# Substitutions in a nanobody against a Vibrio photolyase

Target, deoxyribodipyrimidine photo-lyase from Vibrio (possibly a single domain): MKLVWLRRDLRAVDNAALNEALISGEPVCALFVATPQQWQQHDLAPIQADLIYRRLFALQEELSALNVPLLYREVATFADSVDAVQQVAVASGAKQVLANRDYELNEQKRDALAAERLQQHGIDWHSFDDKCVMAPGSV

Starting nanobody: QVQLQESGGGLVQPGGSLRLSCAASGFTLRNTLMRWYRQAPGEEREFVAFIYNEGDFINYADSVKGRFTISRDNGKNTLYLQMNSLKPEDTAVYFCVAEIFLGSESWGQGTQVTVSS

A model of the two together, with the target as the first chain:
């Protein structure tokens, strides 16, 4: 079983990590981890949060067509996301976690921590350079 | 509204078999990720198996592969766990769990399985 951790890449097409996970024909699950409390602390507008959830509902249908369940978790902070990913990966019997690489410093530190913790449970971390160009007006 | 009720637990000798059932209401199994967990006394909850609709999407914990079979009957809205070649280590309370999208996990009350001579 392979777990795809979705962050800003909430799409079923031209998704490097998702495409790689699907190659083997093994079971694939996708995971999104929301941090609503942290979004409020960073003044995320209610309309922007609503757009995320609208995207998640549409994405669930797109992934269901690929036989990929979309899992959802909420945690309080950005740092708690690693715990949520680890818990879901272990609870699902995942052997690999795949993600499209983030290049921001804090996200790189988060991903390094995730890789380390997953390795302690015998779960491989794989990251990919996502070549899909986000539309500049995609807000 | 979402309700899960497990049944079929009991006392069985080593090498025996049991079939657990989980009756679901308030949602349909067809498009829902369904799981079995177990918890032995004094231990953490342990993943056993999951099933998702379309294409026989199934996974097992290594400790139960080849002995346990997860299945469902969408017409009866019922999830099953066939447990064969039972060992004392399989003694636990077994929980049926539904992954409700954008909601919390929904858990049944559990059914006790005891494997002893």
């Amino acid at each position: 079983m392979k777990l795809v951790w979705l962050r800003r890449d909430l799409r079923a097409v031209d998704n490097a990590a998702l495409n790689e996970a699907l190659i083997s024909g093994e079971p694939v699950c996708a995971l999104f981890v929301a941090t609503p409390q942290q979004w409020q602390q960073h003044d995320l507008a209610p309309i922007q949060a609503d757009l995320i959830y609208r995207r998640l509902f549409a994405l669930q249908e797109e992934l269901s067509a690929l036989n990929v369940p979309l899992l959802y978790r909420e945690v309080a902070t950005f740092a708690d996301s690693v715990d949520a990913v680890q818990q879901v990966a272990v609870a699902s019997g995942a052997k690999q976690v795949l993600a499209n690489r983030d290049y921001e410093l804090n996200e790189q530190k988060r991903d390094a921590l995730a890789a380390e913790r997953l390795q302690q449970h015998g779960i491989d971390w794989h990251s990919f350079d996502d070549k899909c160009v986000m539309a500049p007006g995609s807000v | 509204q979402v309700q899960l009720q497990e049944s079929g637990g009991g006392l069985v000798q080593p090498g025996g078999s049991l079939r657990l059932s989980c009756a679901a209401s308030g949602f349909t199994l067809r498009n829902t990720l369904m799981r079995w967990y177990r918890q032995a006394p004094g231990e953490e909850r342990e993943f056993v198996a999951f099933i998702y609709n379309e294409g026989d999407f199934i996974n097992y914990a290594d400790s139960v592969k080849g002995r346990f079979t997860i299945s469902r009957d969408n017409g009866k809205n019922t999830l099953y766990l066939q447990m064969n070649s039972l060992k004392p280590e399989d003694t636990a309370v077994y929980f049926c769990v539904a992954e409700i999208f954008l909601g919390s996990e929904s858990w049944g009350q559990g059914t006790q399985v005891t494997v002893s001579s």

The site includes the target's helical stretches Tyr53–Ser64 and Val88–Ser92, strand residues Val28, Cys29 and Leu70–Arg73, and nearby loops. Numbering is sequential along each chain.

All structures and binding outcomes here come from computation rather than experiment. Each design modifies the best so far, the incumbent, and is compared with it. The first incumbent is the starting nanobody, which has no reliable modelled pose.

## R35I and E105Y

Problem: What do R35I and E105Y do to the complex's predicted strength?

Solution: They weaken it. Charges in CDR1 and CDR3 become neutral, but neither version docks convincingly, so contacts offer no explanation.

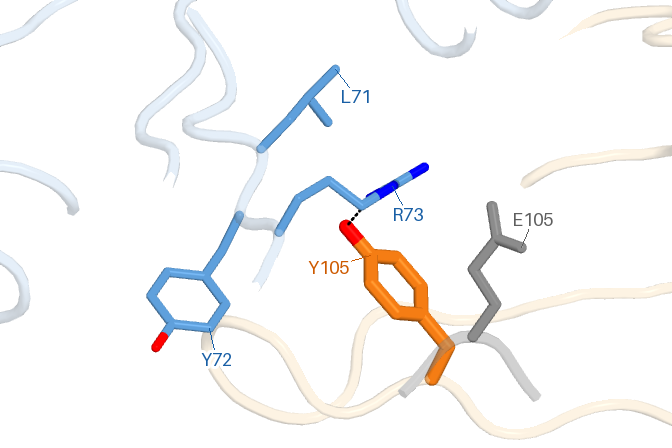
E105Y near target Leu71, Tyr72 and Arg73, with the old side chain gray, the new one orange and target residues blue. In every panel, a dashed line is a polar contact in that particular model; the text counts only contacts that most of the models share.

## F57W

Problem: Does F57W make a better or worse predicted binder?

Solution: A worse one. The CDR2 ring grows, and with the pose still uncertain, the cause is unclear.

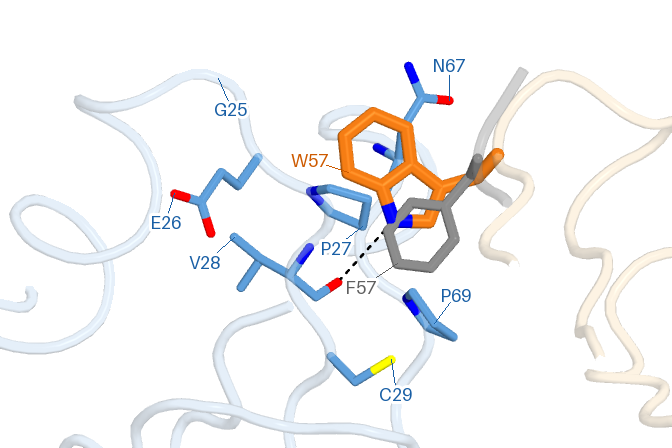
F57W near target Pro27, Asn67 and Pro69.

## F50Y and Y52W

Problem: Is the F50Y/Y52W design predicted to outperform the incumbent?

Solution: No, it underperforms. Both CDR2 aromatics get larger, with no dependable interface to interpret.

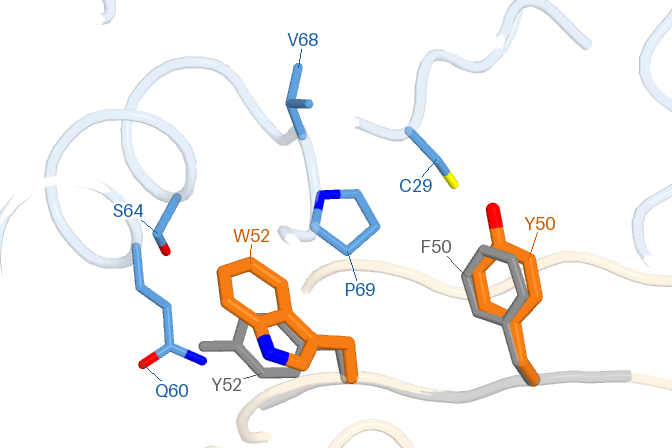
F50Y and Y52W near target Cys29, Ser64 and Pro69, with the old binder overlaid on the new pose.

## E99A and F101L

Problem: Are E99A and F101L worth making?

Solution: Probably not; binding is predicted to fall. CDR3 gives up a charge and a ring, and the pose remains unresolved.

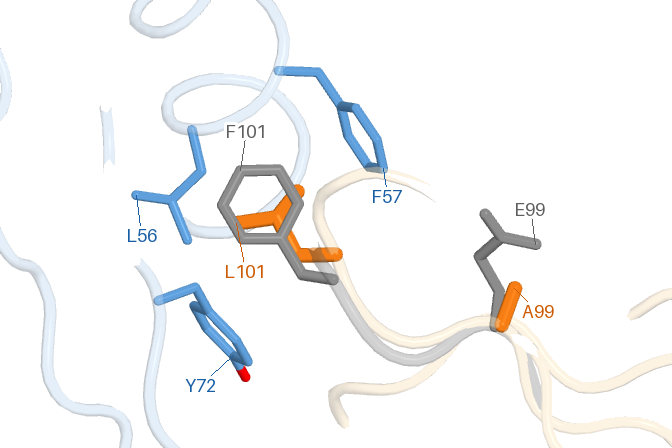
E99A and F101L near target Leu56, Phe57 and Tyr72, with the old binder overlaid on the new pose.

## N53G and S104G

Problem: How do N53G and S104G affect predicted binding?

Solution: They strengthen it greatly, giving a new incumbent with a credible pose. Gly53 in CDR2 only grazes target Asn67, and Gly104 in CDR3 brushes target Tyr72 and Arg73. Glycine may free the loops to settle against the target, though neither substitution can be credited separately.

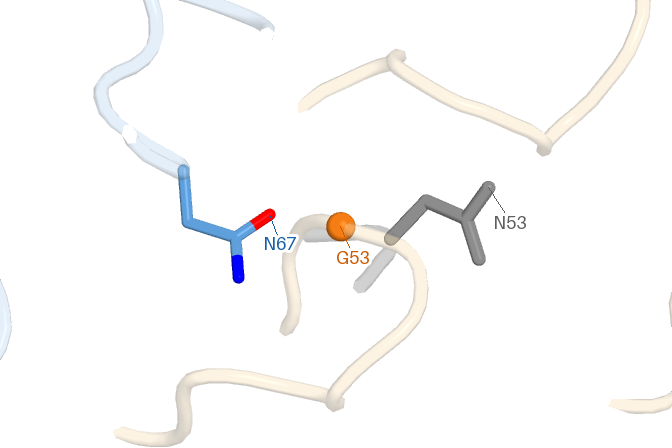
N53G beside target Asn67.

## G53N, F57W and G104Y

Problem: Do G53N, F57W and G104Y yield a better or worse predicted binder?

Solution: A much worse one. Both glycines go, as does the binder's Phe57, which rests against target Asn67, and the pose becomes unreliable. Added bulk may crowd the interface.

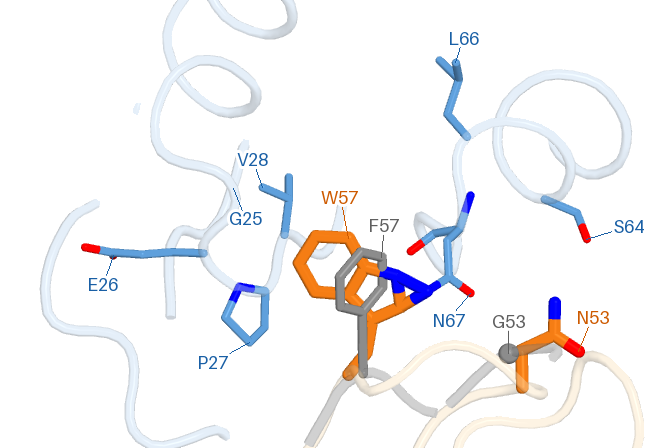
F57W and G53N near target Pro27, Ser64 and Asn67.

## R35W, I58T and F101W

Problem: Is the R35W/I58T/F101W design expected to beat the incumbent?

Solution: No, it falls far short. In CDR1, Trp35 leans on target Leu71, ending Arg35's hydrogen bond to target Ser92 but also its closeness to the like-charged target Arg73. Position 58 still skims target Pro27. Trp101 keeps Phe101's contacts with target Phe57, Gln60 and Leu70 and adds Leu56, while binder Tyr52 gains a hydrogen bond to target Ser64. These gains leave so large a drop unexplained.

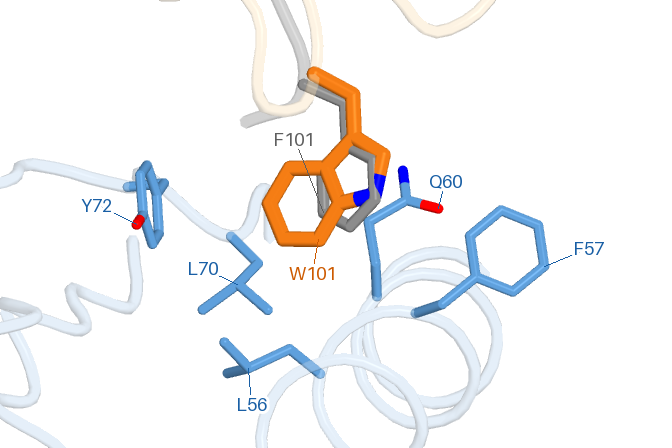
F101W among target Leu56, Phe57, Gln60 and Leu70.

## L33M

Problem: Is L33M worthwhile?

Solution: Probably not; weaker binding is expected. Leu33 in CDR1 covers target Pro69 and Leu71. Methionine trades Leu71 for target Cys29, and binder Arg35 loses its hydrogen bond to target Ser92. The flexible chain may fit this hydrophobic patch a little differently, disturbing its neighbor.

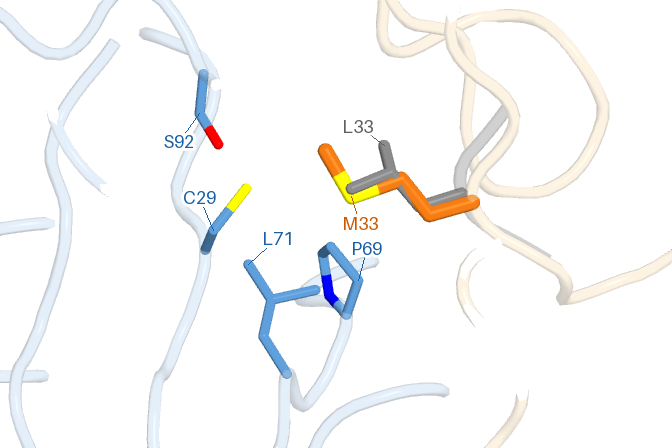
L33M near target Cys29, Pro69, Leu71 and Ser92.

## E105Y

Problem: What does E105Y alone do to predicted binding?

Solution: It weakens it sharply. Binder Glu105 forms a salt bridge with target Arg73, which neutral tyrosine cannot reproduce, and no trustworthy pose remains. The charge pair probably anchors CDR3.

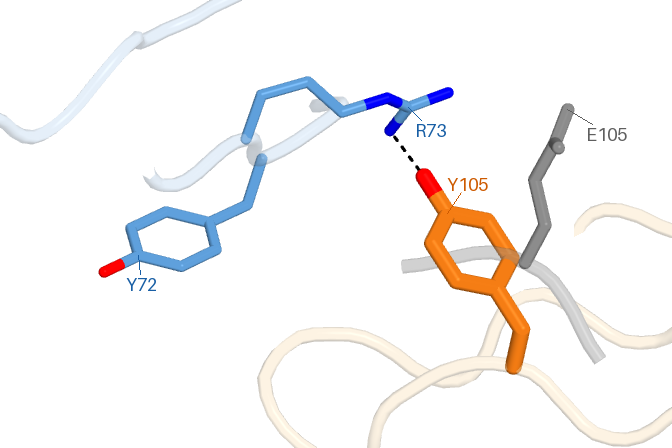
E105Y beside target Tyr72 and Arg73.

## L29F, E99D and G103R

Problem: With L29F, E99D and G103R, is the binder predicted to be better or worse?

Solution: Better, and all three carry forward. Position 29 makes no lasting target contact either way. The shorter Asp99 keeps Glu99's salt bridge to target Arg73 but leaves Leu71, and Arg103 newly grazes target Tyr72.

The backbone of target Ala91 now hydrogen-bonds to binder Arg35 instead of Tyr37. Binder Phe50 gains target Ser92 and Phe101 gains target Leu56, while binder Tyr52 leaves target Val68. The benefit may lie in this resettling, with no single substitution identifiable as the cause.

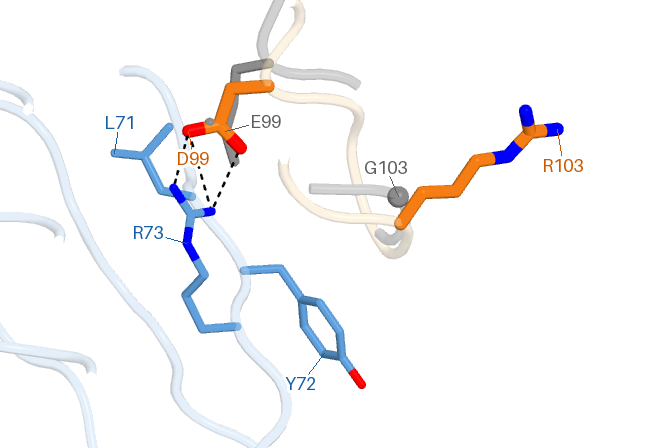
E99D and G103R near target Leu71, Tyr72 and Arg73.

## Y52N and E105F

Problem: Does the Y52N/E105F design surpass the incumbent in predicted binding?

Solution: No, it is far weaker. Binder Tyr52 lies against target Pro69, whereas asparagine merely brushes target Asn67. Phe105 abandons the salt bridge and packing with target Arg73, just reaching Ala91. Binder Phe101 gains target Tyr72, but Phe50 loses target Met1. The missing ring and charge plausibly both matter.

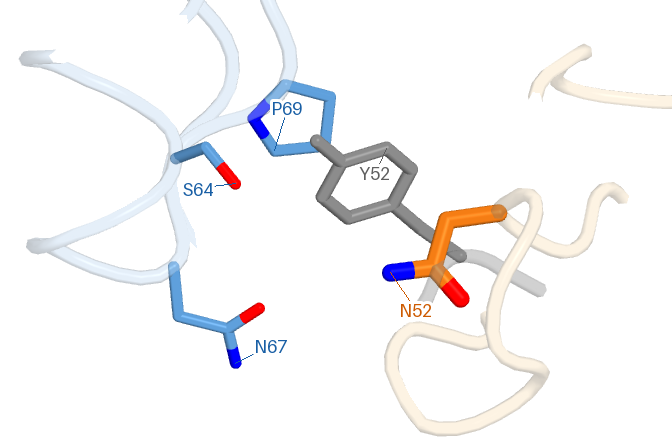
Y52N near target Ser64, Asn67 and Pro69.

## L33F and Y52V

Problem: Are L33F and Y52V worth adopting?

Solution: Probably not; predicted binding falls steeply. Binder Leu33 and Tyr52 both touch target Pro69. Enlarging one while shrinking the other may spoil their shared fit, and the design no longer docks reliably.

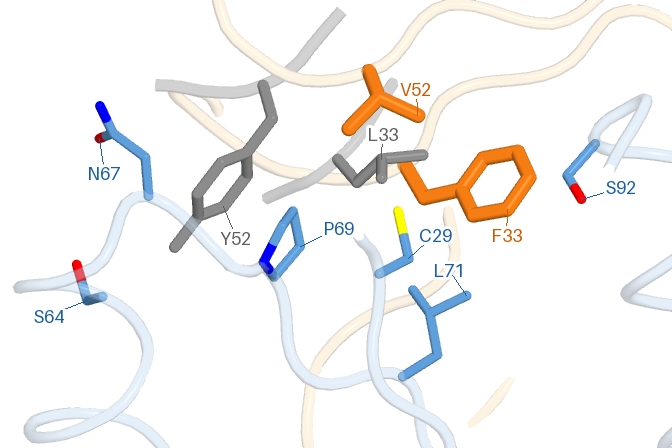
L33F and Y52V around target Asn67, Pro69 and Leu71.

## L33I, N59P and F101S

Problem: How do L33I, N59P and F101S change the complex's modelled strength?

Solution: They reduce it greatly, leaving the pose uncertain. Isoleucine reshapes the side chain facing target Pro69. Proline cannot mimic CDR2's Asn59, which contacts target Met1 and hydrogen-bonds to the target's Ser92 backbone. Serine removes the ring lying against target Leu56, Phe57, Gln60 and Leu70. Any of these could be responsible.

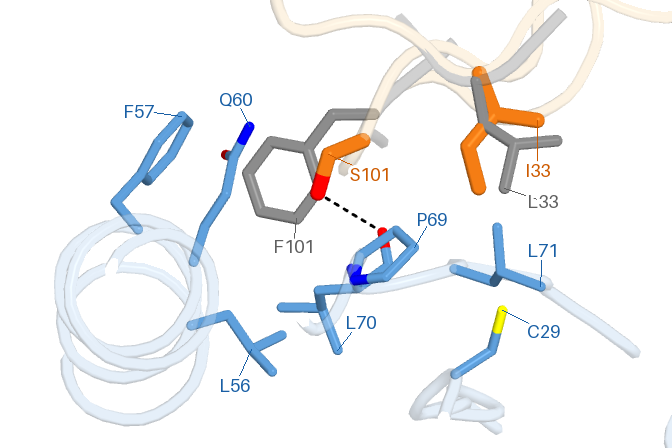
F101S and L33I near target Leu56, Phe57, Pro69 and Leu70.

## L102V

Problem: Does L102V produce a better or worse predicted binder?

Solution: A far worse one. At this CDR3 position, valine meets the same target aromatics as leucine: Tyr53, Phe57 and Tyr72. Binder Phe101 gains target Tyr72, and Phe50 loses target Met1. The contacts hardly account for the drop, though shorter valine may fill the space less snugly.

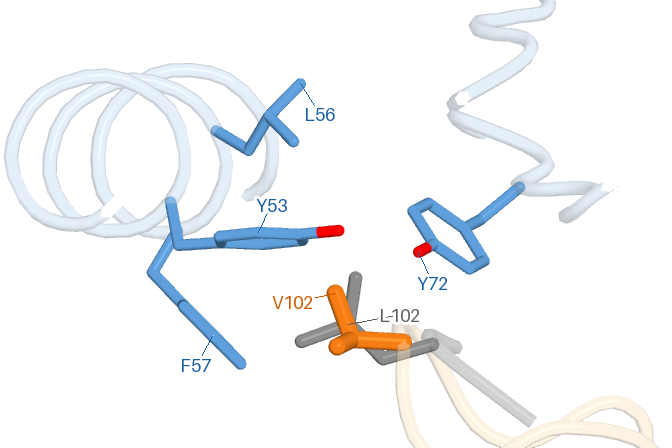
L102V among target Tyr53, Phe57 and Tyr72.

## F57N

Problem: Is the F57N design predicted to outdo the incumbent?

Solution: Yes, by a wide margin, and it takes over. The binder's Phe57 spreads across target Pro27, Val28, Cys29, Asn67 and Pro69. Asparagine stays against Pro27 and hydrogen-bonds to the backbones of Val28 and Asn67. Binder Tyr52 gains a hydrogen bond to target Ser64 and contact with Val68, although Glu105 packs less against target Arg73. Exposed backbone here apparently suits a small amide better than a ring, consistent with tryptophan's earlier showing.

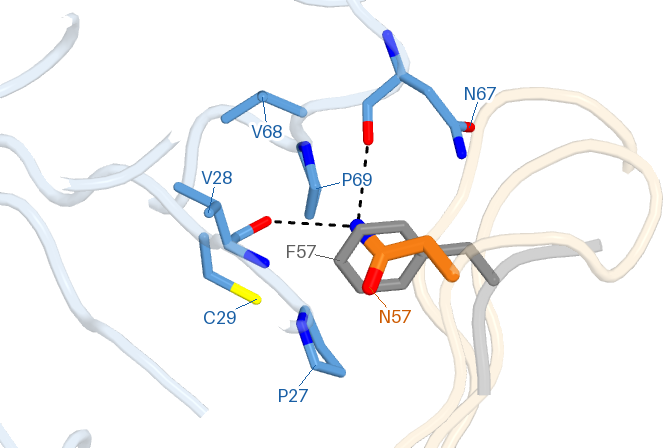
F57N near target Pro27, Val28 and Asn67.

## Y52T

Problem: Is Y52T worth making?

Solution: Probably not; binding is expected to decline. Binder Tyr52 hydrogen-bonds to target Ser64 and spans Asn67, Val68 and Pro69, of which threonine keeps only Pro69. Binder Leu33 and Asp99 lose target Leu71, and Asp56 loses its hydrogen bond to target Asn67. Binder Phe101 and Glu105 gain packing against target Tyr72 and Arg73, respectively, but this seems not to replace tyrosine's reach.

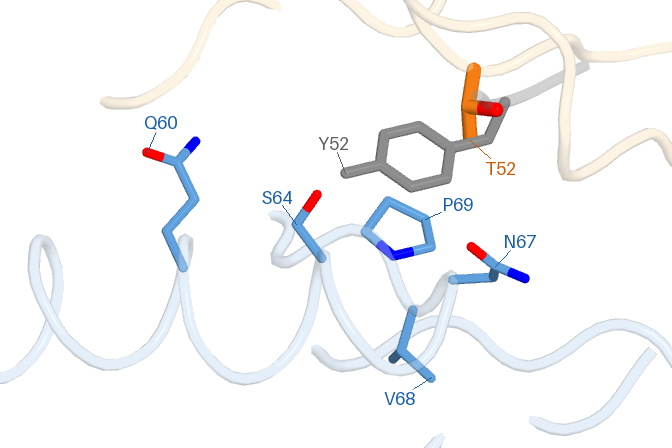
Y52T near target Ser64, Asn67, Val68 and Pro69.

## N31T and L33M

Problem: What do N31T and L33M do to predicted binding?

Solution: Nothing notable, so the incumbent stays. In CDR1, Thr31 gives up Asn31's faint contact with target Gln60 and Ser64. Met33 keeps target Leu71 but loses Pro69. Methionine is tolerated in this context, though whether Thr31 or the intervening substitutions explain that is unclear.

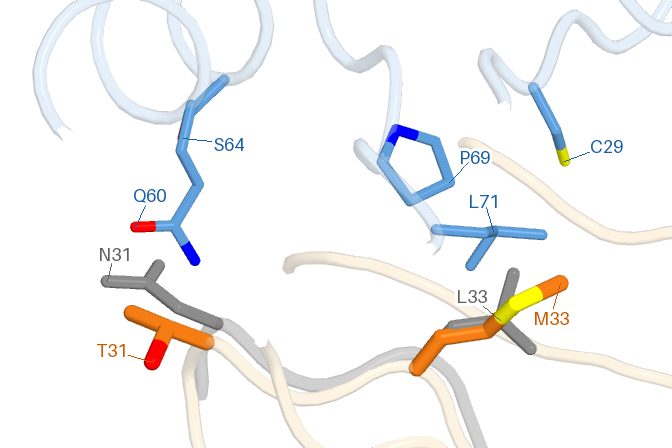
L33M and N31T near target Gln60, Ser64, Pro69 and Leu71.

## The resulting design

The best design carries L29F, N53G, F57N, E99D, G103R and S104G. It is predicted to bind far better than the start, with a confidently modelled interface.

Its sequence: QVQLQESGGGLVQPGGSLRLSCAASGFTFRNTLMRWYRQAPGEEREFVAFIYGEGDNINYADSVKGRFTISRDNGKNTLYLQMNSLKPEDTAVYFCVADIFLRGESWGQGTQVTVSS

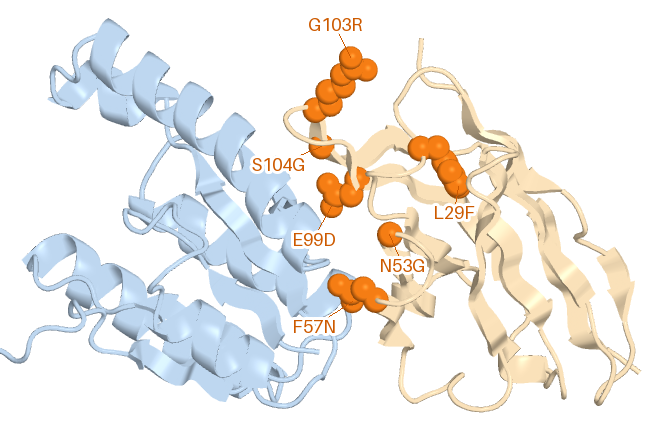
The final complex, with the target pale blue, the binder pale orange and side chains that differ from the start as orange spheres.

## What this target wants

In the binder's CDR3, the predictions favor acids at 99 and 105 facing target Arg73, Phe101 against the target's Leu56–Gln60 helix, and Leu102 among target aromatics. In CDR2, they favor Tyr52 reaching from target Ser64 to Pro69, and Asn57 bonding to target backbone. Glycines at binder positions 53 and 104 are favored as a pair.

Binder Leu33 covers target Pro69 and Leu71, while Arg35, Tyr37, Phe47, Phe50 and Asn59 gather around target Ala91–Gly93. Binder Asp56 hydrogen-bonds to target Asn67, and framework Asp62 pairs with target Lys95. Most of these supporting residues are never varied alone.

The predictions argue against aromatics at binder positions 57 and 105, and against shortening Tyr52 or Leu102. Well-placed charges and hydrogen bonds, beside closely fitted hydrophobic side chains, appear to suit this surface better than added bulk.